# Designing an antibody Fv against receptor-type tyrosine-protein phosphatase F

The target is a fibronectin type-III domain of mouse receptor-type tyrosine-protein phosphatase F.

Target sequence (residues unprefixed): QPADFQANAESDTRIQLSWLLPPQERIVKYELVYWAAEDEGQQHKVTFDPTSSYTLEDLKPDTLYHFQLAARSDLGVGVFTPTVEARTAQS

Starting Fv (heavy chain H: and light chain L:, each numbered sequentially): VH: QVQLVQSGAEVKKPGASVKVSCKGSGYTFTNSEFHWVRQAPGQRLEWIGEILLNSPVPKYNQKFKGRVTLTVDISASTAYMELSSLRSEDTAVYYCAREDFSGLADLNIWGQGTLVTVSS VL: DVVMTQSPLSLPVTPGEPASISCRSSQSLSPPGAPDQLNWYLQKPGQSPQLLIYGASKLFSGVPDRFSGSGSGTDFTLKISRVEAEDVGVYYCMQAVFFPFTFGQGTKVEIK

Co-folded model of the target and the binder:
Amino acid sequence: QPADFQANAESDTRIQLSWLLPPQERIVKYELVYWAAEDEGQQHKVTFDPTSSYTLEDLKPDTLYHFQLAARSDLGVGVFTPTVEARTAQS
Amino acid sequence: QVQLVQSGAEVKKPGASVKVSCKGSGYTFTNSEFHWVRQAPGQRLEWIGEILLNSPVPKYNQKFKGRVTLTVDISASTAYMELSSLRSEDTAVYYCAREDFSGLADLNIWGQGTLVTVSS
Amino acid sequence: DVVMTQSPLSLPVTPGEPASISCRSSQSLSPPGAPDQLNWYLQKPGQSPQLLIYGASKLFSGVPDRFSGSGSGTDFTLKISRVEAEDVGVYYCMQAVFFPFTFGQGTKVEIK
Repeated sequence: QPADFQANAESDTRIQLSWLLPPQERIVKYELVYWAAEDEGQQHKVTFDPTSSYTLEDLKPDTLYHFQLAARSDLGVGVFTPTVEARTAQS
Repeated sequence: QVQLVQSGAEVKKPGASVKVSCKGSGYTFTNSEFHWVRQAPGQRLEWIGEILLNSPVPKYNQKFKGRVTLTVDISASTAYMELSSLRSEDTAVYYCAREDFSGLADLNIWGQGTLVTVSS
Repeated sequence: DVVMTQSPLSLPVTPGEPASISCRSSQSLSPPGAPDQLNWYLQKPGQSPQLLIYGASKLFSGVPDRFSGSGSGTDFTLKISRVEAEDVGVYYCMQAVFFPFTFGQGTKVEIK
């Protein structure tokens, strides 16, 4: 489970996610699931190489988004974080 | 070597339920992500849902929500899919599948498939 | 749901010649800074699907290098540089960006 997972709006269409990389784990990928709070039925999955931040783009303005992040190792998918949220700015 | 072995073919009447099992071997079952996919005769593959052992909530294709239940039995190394209120259009081969441990590719290890026939 | 459209649906080939299959998605599969999650599968007669290509262009382990994938966004292509008899079957593309995951109609490749 990634530590200190946070989300901060950068603009009306962008949210930056950040977390701590554990120095002792051999992480192969991260898996991010996110959705707009108003549209929980349409969730998105993004898989990316190890890093400590990721910026989502092309989001709807003035919209609350939910995020969950898991690290994936050669032993399988780890525990997803609790839901973290941020709202994009107004246009 | 990772293998997925599914339960045998089933014949059901409309309105009944079916529970298909998928037994895994050759890896630690507890850190697996399992998917279920079906293929009606002559039709494309259709994703039913997924279950992660570390997640409290399975994800379902909205088409099947309310009729499908995904579960796991870790002690038996077995994943299950139960589909209720069966209709004739549910006749299909049902597959379980998982990604490899790297997580690079979803649905790269598949069971042999289970034919479920729904007829009146 | 994201609609995946394959072309052609039937592809008779002569052994040793190239083959090309197109897959188009109704929505872009390109997340910023991450690979397109577009997979190609082959379902041989009487068998379960098997993975060929993942991430639009990455060859899965053990798959012959005559198979290749390309494309991004909404347009993707699978190519077989020299078709062999063992390559017959139905090829499917699948997107894994949006839930539910969705497959194309399939392209039946057969020896003419």

All structures and outcomes here are computed predictions, not measurements, and real binding may differ.

## Around R72 and the Q42–F48 stretch

H:E33 forms a salt bridge with R72 near the like-charged E31, H:K59 grazes V33 and Q43, and H:S102 grazes V28 and R72. What do H:E33Q, H:K59T and H:S102Y do?

Prediction: The variant ranks worse than the start, which remains the incumbent, or best design so far. It has no reliable pose, though losing the salt bridge may outweigh any relief from repulsion.

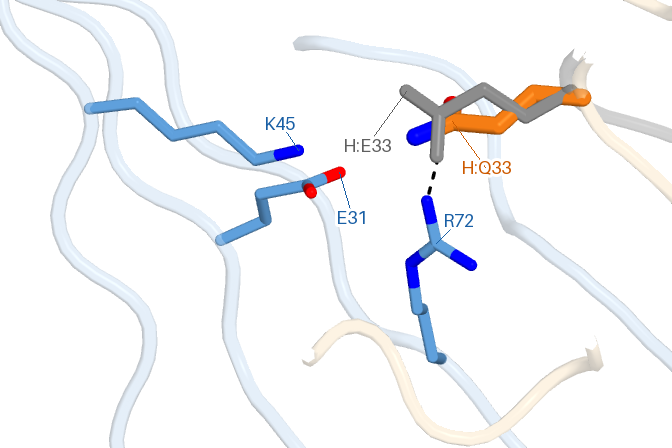
H:E33Q near E31, K45 and R72, with the old side chain gray, the new one orange and target residues blue. These views use one predicted model apiece and draw its polar contacts as dashes; the text follows the consensus of the predictions, so the two can differ.

L:A34 lightly touches V46, T47, F48 and Y54, L:F98 rests on H44, and H:G103 brushes R72. How do H:G103L, L:A34Y and L:F98Y fare?

Prediction: Computed binding goes down, and the pose is uncertain. Every mutation adds bulk, so crowding is possible.

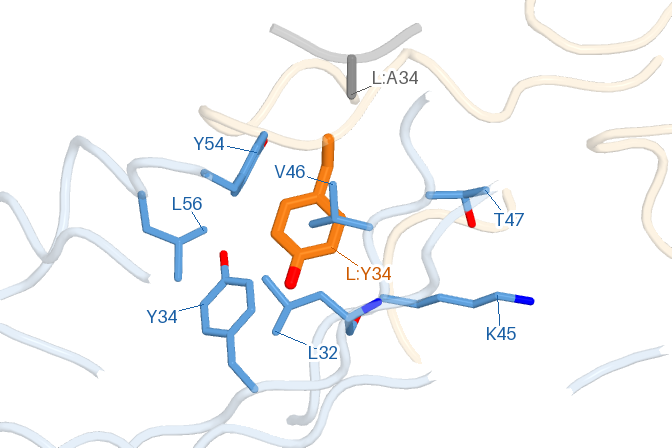
L:A34Y near V46, T47 and Y54, with the variant laid onto the earlier pose.

H:K59 skims V33 and Q43, and L:Q27 skims Q42. What follows from H:K59L and L:Q27N?

Prediction: The variant is predicted to bind more weakly and cannot be placed with confidence. Such faint original contacts do not explain why.

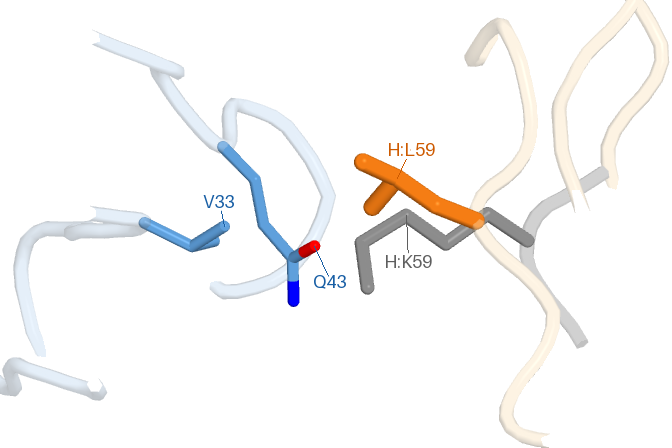
H:K59L beside V33 and Q43.

H:F101 lies against D74, while L:A34 just reaches V46, T47, F48 and Y54. How does a variant with H:F101H and L:A34V rank?

Prediction: It ranks worse, so the start stays. Without a trustworthy pose, neither mutation can be singled out.

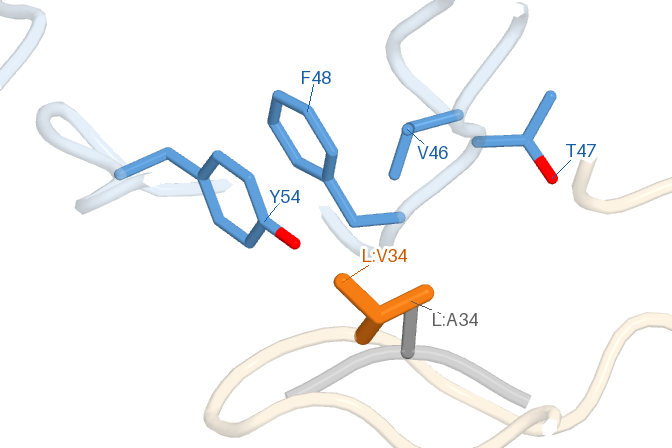
L:A34V among V46, T47, F48 and Y54.

H:L52 packs against V77 and F80, L:F98 meets H44, and L:S30 has no stable contact. What comes of H:L52N, L:S30R and L:F98V?

Prediction: This variant ranks far better and becomes the incumbent. L:V98 contacts Q42 as well as H44, H:N52 only brushes V77 and F80, and L:R30 finds no steady partner. H:N31 gains a backbone hydrogen bond with V77 and H:N54 meets G78, while L:Q37 loses its bond to T47. The compact valine may help the Fv settle, but its effect is not isolated.

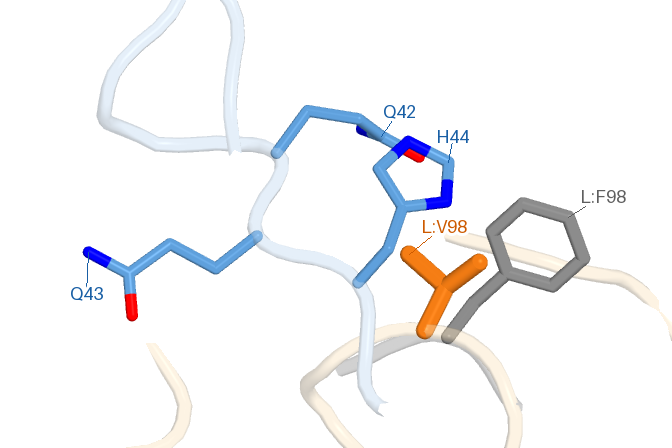
L:F98V beside Q42, Q43 and H44.

H:D106 forms a salt bridge with K45, while L:F99 lies on Q43 and K45 and pairs backbones with Q43. What is the effect of H:D106G and L:F99Y?

Prediction: The ranking hardly moves, and the incumbent stays. L:Y99 keeps those contacts and adds H44, but the salt bridge goes, as does L:Q37's bond to the K45 backbone. Either the bridge is dispensable or new packing compensates.

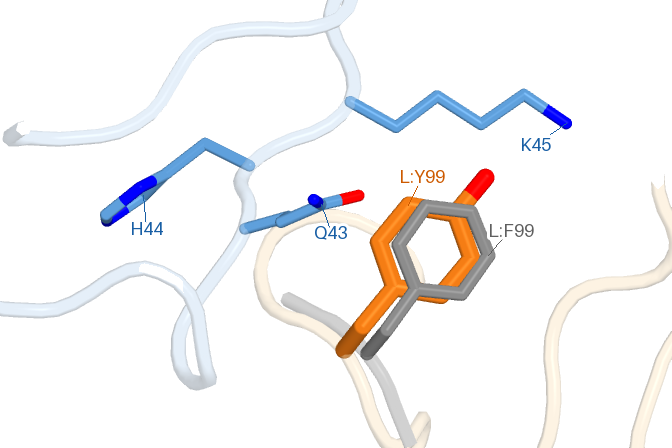
L:F99Y along Q43, H44 and K45.

H:N31 touches G76 and hydrogen-bonds to the L75 and V77 backbones, while L:V97 pairs backbones with K45. What happens with H:N31A and L:V97L?

Prediction: Computed binding goes up, and both mutations carry forward. H:A31 gives up the L75 bond but keeps its other contacts. L:L97 retains its backbone pairing and reaches H44, so the longer side chain may bury more surface.

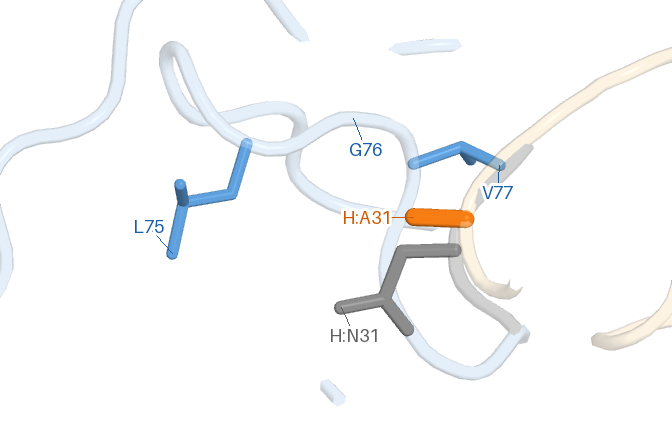
H:N31A beside L75, G76 and V77.

L:P31 sits against V46, and L:A34 still only grazes V46, T47, F48 and Y54. How do L:P31A and L:A34V perform?

Prediction: The variant is predicted to bind more tightly and takes over. L:A31 holds V46, L:V34 packs against F48, and L:P32 gains packing with Y54. Valine plausibly suits this nonpolar patch, although its earlier appearance in a worse-ranked variant suggests that context matters.

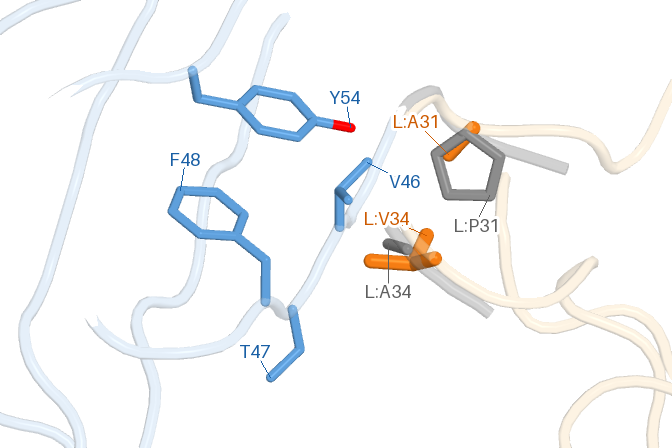
L:A34V and L:P31A near V46, T47, F48 and Y54.

L:V98 nestles against Q42 and H44, while H:S32 lacks a steady partner. Where do H:S32R and L:V98Y leave the design?

Prediction: It ranks far worse, with no dependable pose. Both variants containing L:Y98 fare poorly, hinting at a bad fit, though the added arginine could also be repelled by R72.

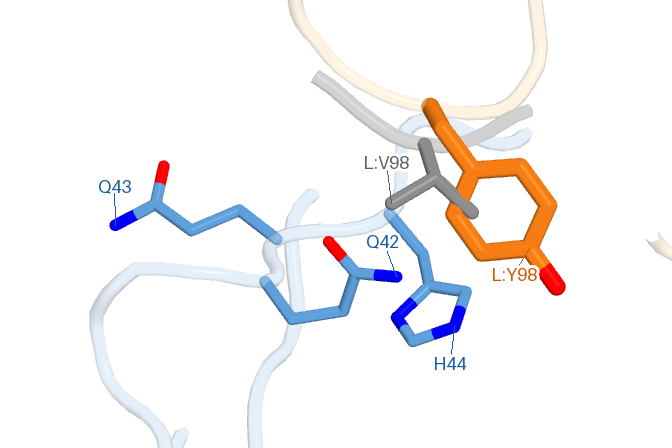
L:V98Y beside Q42, Q43 and H44.

## The heavy chain along R72–F80

H:F101 rests on D74, L:A96 brushes K45, and H:P58 makes no lasting contact. What do H:P58A, H:F101H and L:A96M change?

Prediction: Computed binding stays about level, and none is kept. H:H101 leaves D74 and grazes V28, while L:M96 still only brushes K45. New packing between L:F101 and K45 may offset the loss.

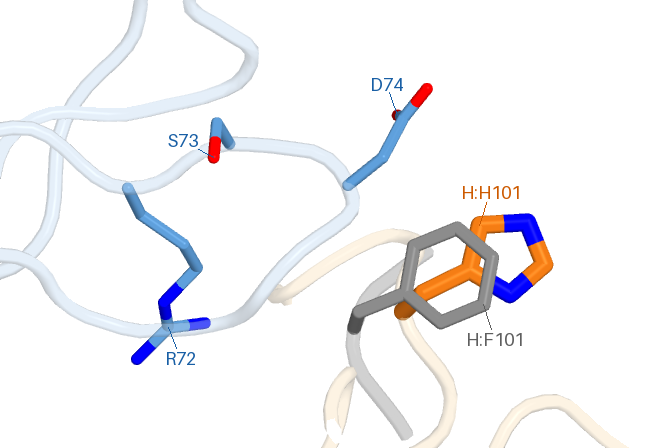
H:F101H near R72, S73 and D74.

H:N54 bonds to the V77 backbone and packs against V77 and G78, while H:S32 and H:S55 lack stable contacts. How do H:S32D, H:N54L and H:S55I fare?

Prediction: The variant ranks better and becomes the incumbent. H:L54 covers L75 and G76, H:I55 covers G78 and V79, and H:D32 just reaches R72. H:T30 gains a hydrogen bond to the L75 backbone, while R72 gains one from the H:A31 backbone and packs with H:E33. Nonpolar side chains probably complement this loop's glycines and aliphatic residues, though the mutations are not tested separately.

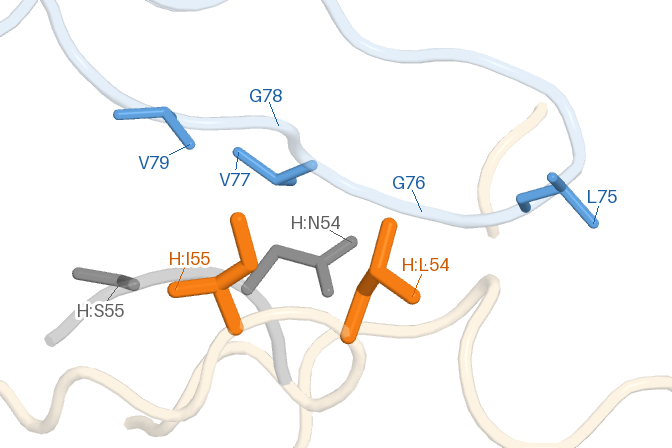
H:N54L and H:S55I along L75 to V79, with the old binder laid onto the new pose.

H:F101 now leans on V28, whereas H:N108 and L:F60 have no steady target partner. What results from H:F101H, H:N108D and L:F60A?

Prediction: The rank is much the same, so the incumbent holds. H:H101 skims V28, R72 and D74, and the other new residues stay unengaged. Backbone bonds from H:A31 and H:E99 to R72 disappear at little apparent cost.

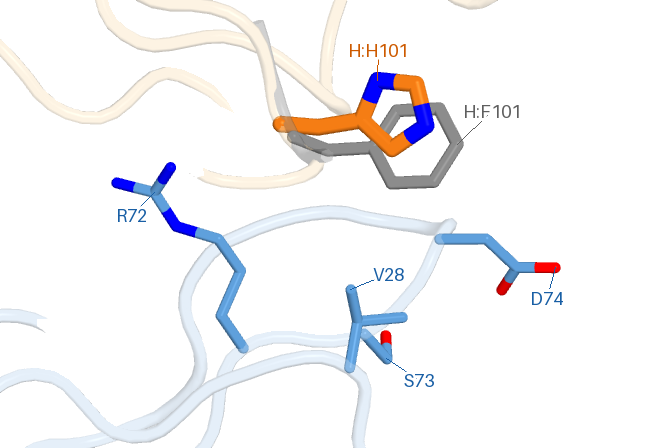
H:F101H near V28, R72, S73 and D74.

H:L54 contacts L75 and G76, H:I55 contacts G78 and V79, and L:Q27 grazes Q42 and H44. What do H:L54I, H:I55L and L:Q27Y bring?

Prediction: Computed binding goes down. L:Y27 packs and hydrogen-bonds with H44, but H:I54 scarcely reaches the loop and H:L55 shifts to V79 and F80. Bonds from H:T30 to L75 and from H:A31 and H:E99 to R72 vanish. Side-chain branching may matter as well as hydrophobicity.

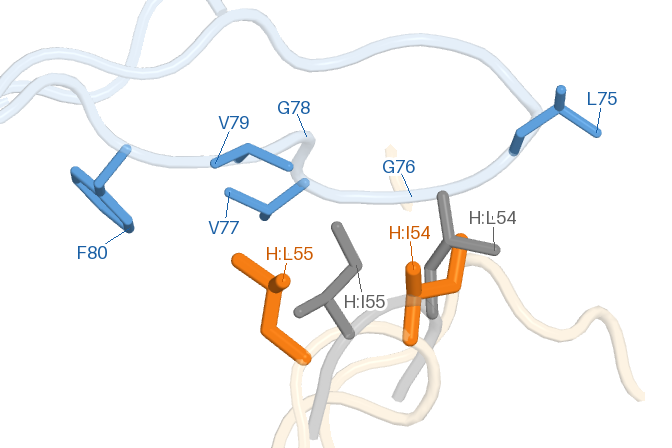
H:L54I and H:I55L along L75 to F80.

## Around V28, D74 and Y54

H:A31 bonds to R72 through its backbone, and H:S102 brushes K29. How does a variant with H:A31I and H:S102T compare?

Prediction: It ranks about level and is not adopted. H:I31 meets D74 instead, H:T102 grazes V28, K29 and T47, and the H:F101 backbone bonds to R72. This looks like an even trade.

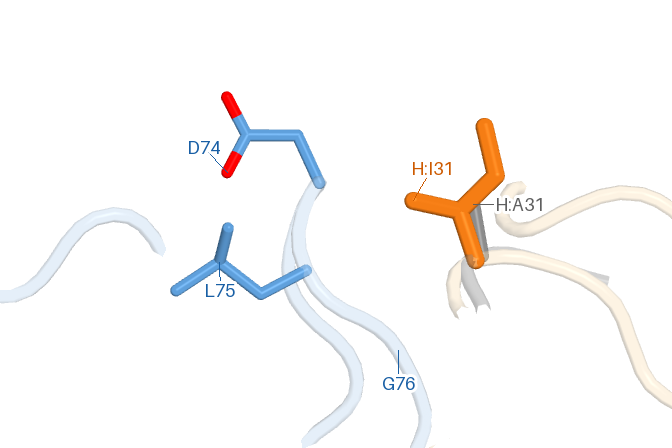
H:A31I beside D74, L75 and G76.

H:F34 has no consistent target contact, and H:F101 sits on V28. What follows from H:F34I and H:F101H?

Prediction: Computed binding is essentially unchanged, and the incumbent remains. H:I34 stays unengaged, and H:H101 skims V28, K29 and R72. H:E33 loses packing with R72 and V77, and H:E99 its backbone bond to R72, so the contacts do not explain the tie.

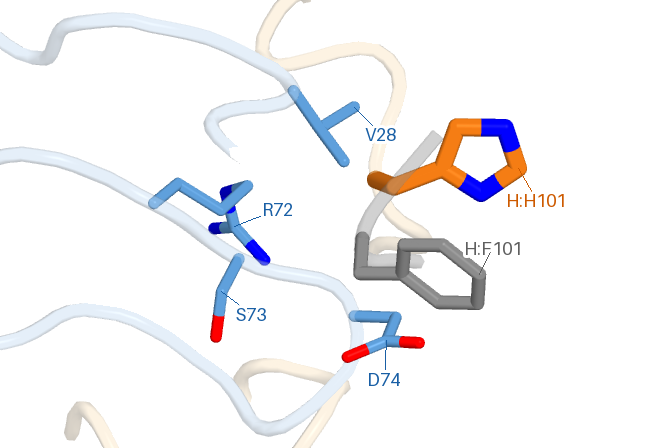
H:F101H shown with V28, R72, S73 and D74.

H:K59 hydrogen-bonds to Q43, H:F101 touches V28, and L:P32 packs against Y54 and E57 with a backbone bond to Y54. What do H:K59R, H:F101V and L:P32G do?

Prediction: The variant is predicted to bind more weakly. H:R59 keeps Q43 and adds V33, and H:V101 moves to D74. L:G32 only grazes Y54, T55 and E57, although L:A31 takes over the backbone bond. Losing proline's packing and rigidity is a plausible cause.

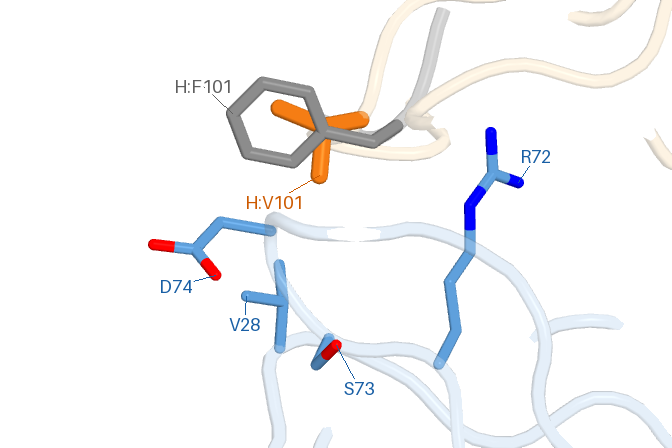
H:F101V near V28, R72, S73 and D74.

## The whole interface

The best design carries H:N31A, H:S32D, H:L52N, H:N54L, H:S55I, L:S30R, L:P31A, L:A34V, L:V97L and L:F98V. It ranks far better than the start and has a confidently predicted interface.

Final sequence: VH: QVQLVQSGAEVKKPGASVKVSCKGSGYTFTADEFHWVRQAPGQRLEWIGEINLLIPVPKYNQKFKGRVTLTVDISASTAYMELSSLRSEDTAVYYCAREDFSGLADLNIWGQGTLVTVSS VL: DVVMTQSPLSLPVTPGEPASISCRSSQSLRAPGVPDQLNWYLQKPGQSPQLLIYGASKLFSGVPDRFSGSGSGTDFTLKISRVEAEDVGVYYCMQALVFPFTFGQGTKVEIK

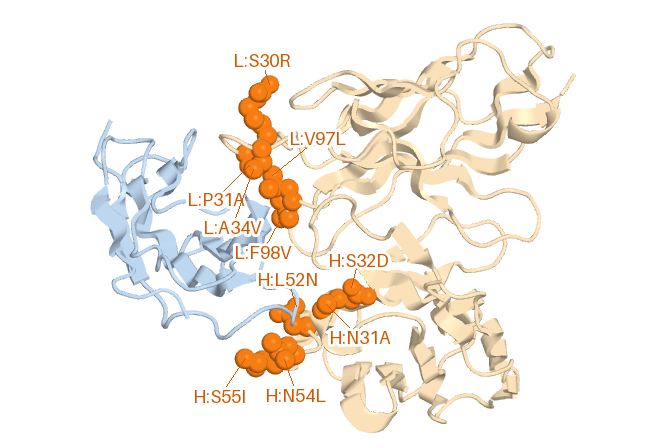
The final complex, with the target pale blue, the binder pale orange and side chains that differ from the start as orange spheres.

The predictions favor an acidic center, with H:E33 and H:E99 bridging to K45 and R72, and H:E50 to K45. Beside it, they favor nonpolar H:L54 and H:I55 on the L75–V79 loop, with H:K59 hydrogen-bonding to Q43.

On the light chain, they favor backbone pairing of L:L97 with K45 and L:F99 with Q43, and a compact L:V98 against Q42 and H44. Small nonpolar residues, L:A31, L:P32 and L:V34, cover V46, Y54 and F48. Heavy-chain positions 31 and 101 appear more tolerant in the later designs.

The predictions argue against tyrosine at L:98, glycine at L:32, neutralizing H:E33, threonine or leucine at H:59, and exchanging H:L54 and H:I55. Each of these comes with other mutations, so the individual warnings remain inferences.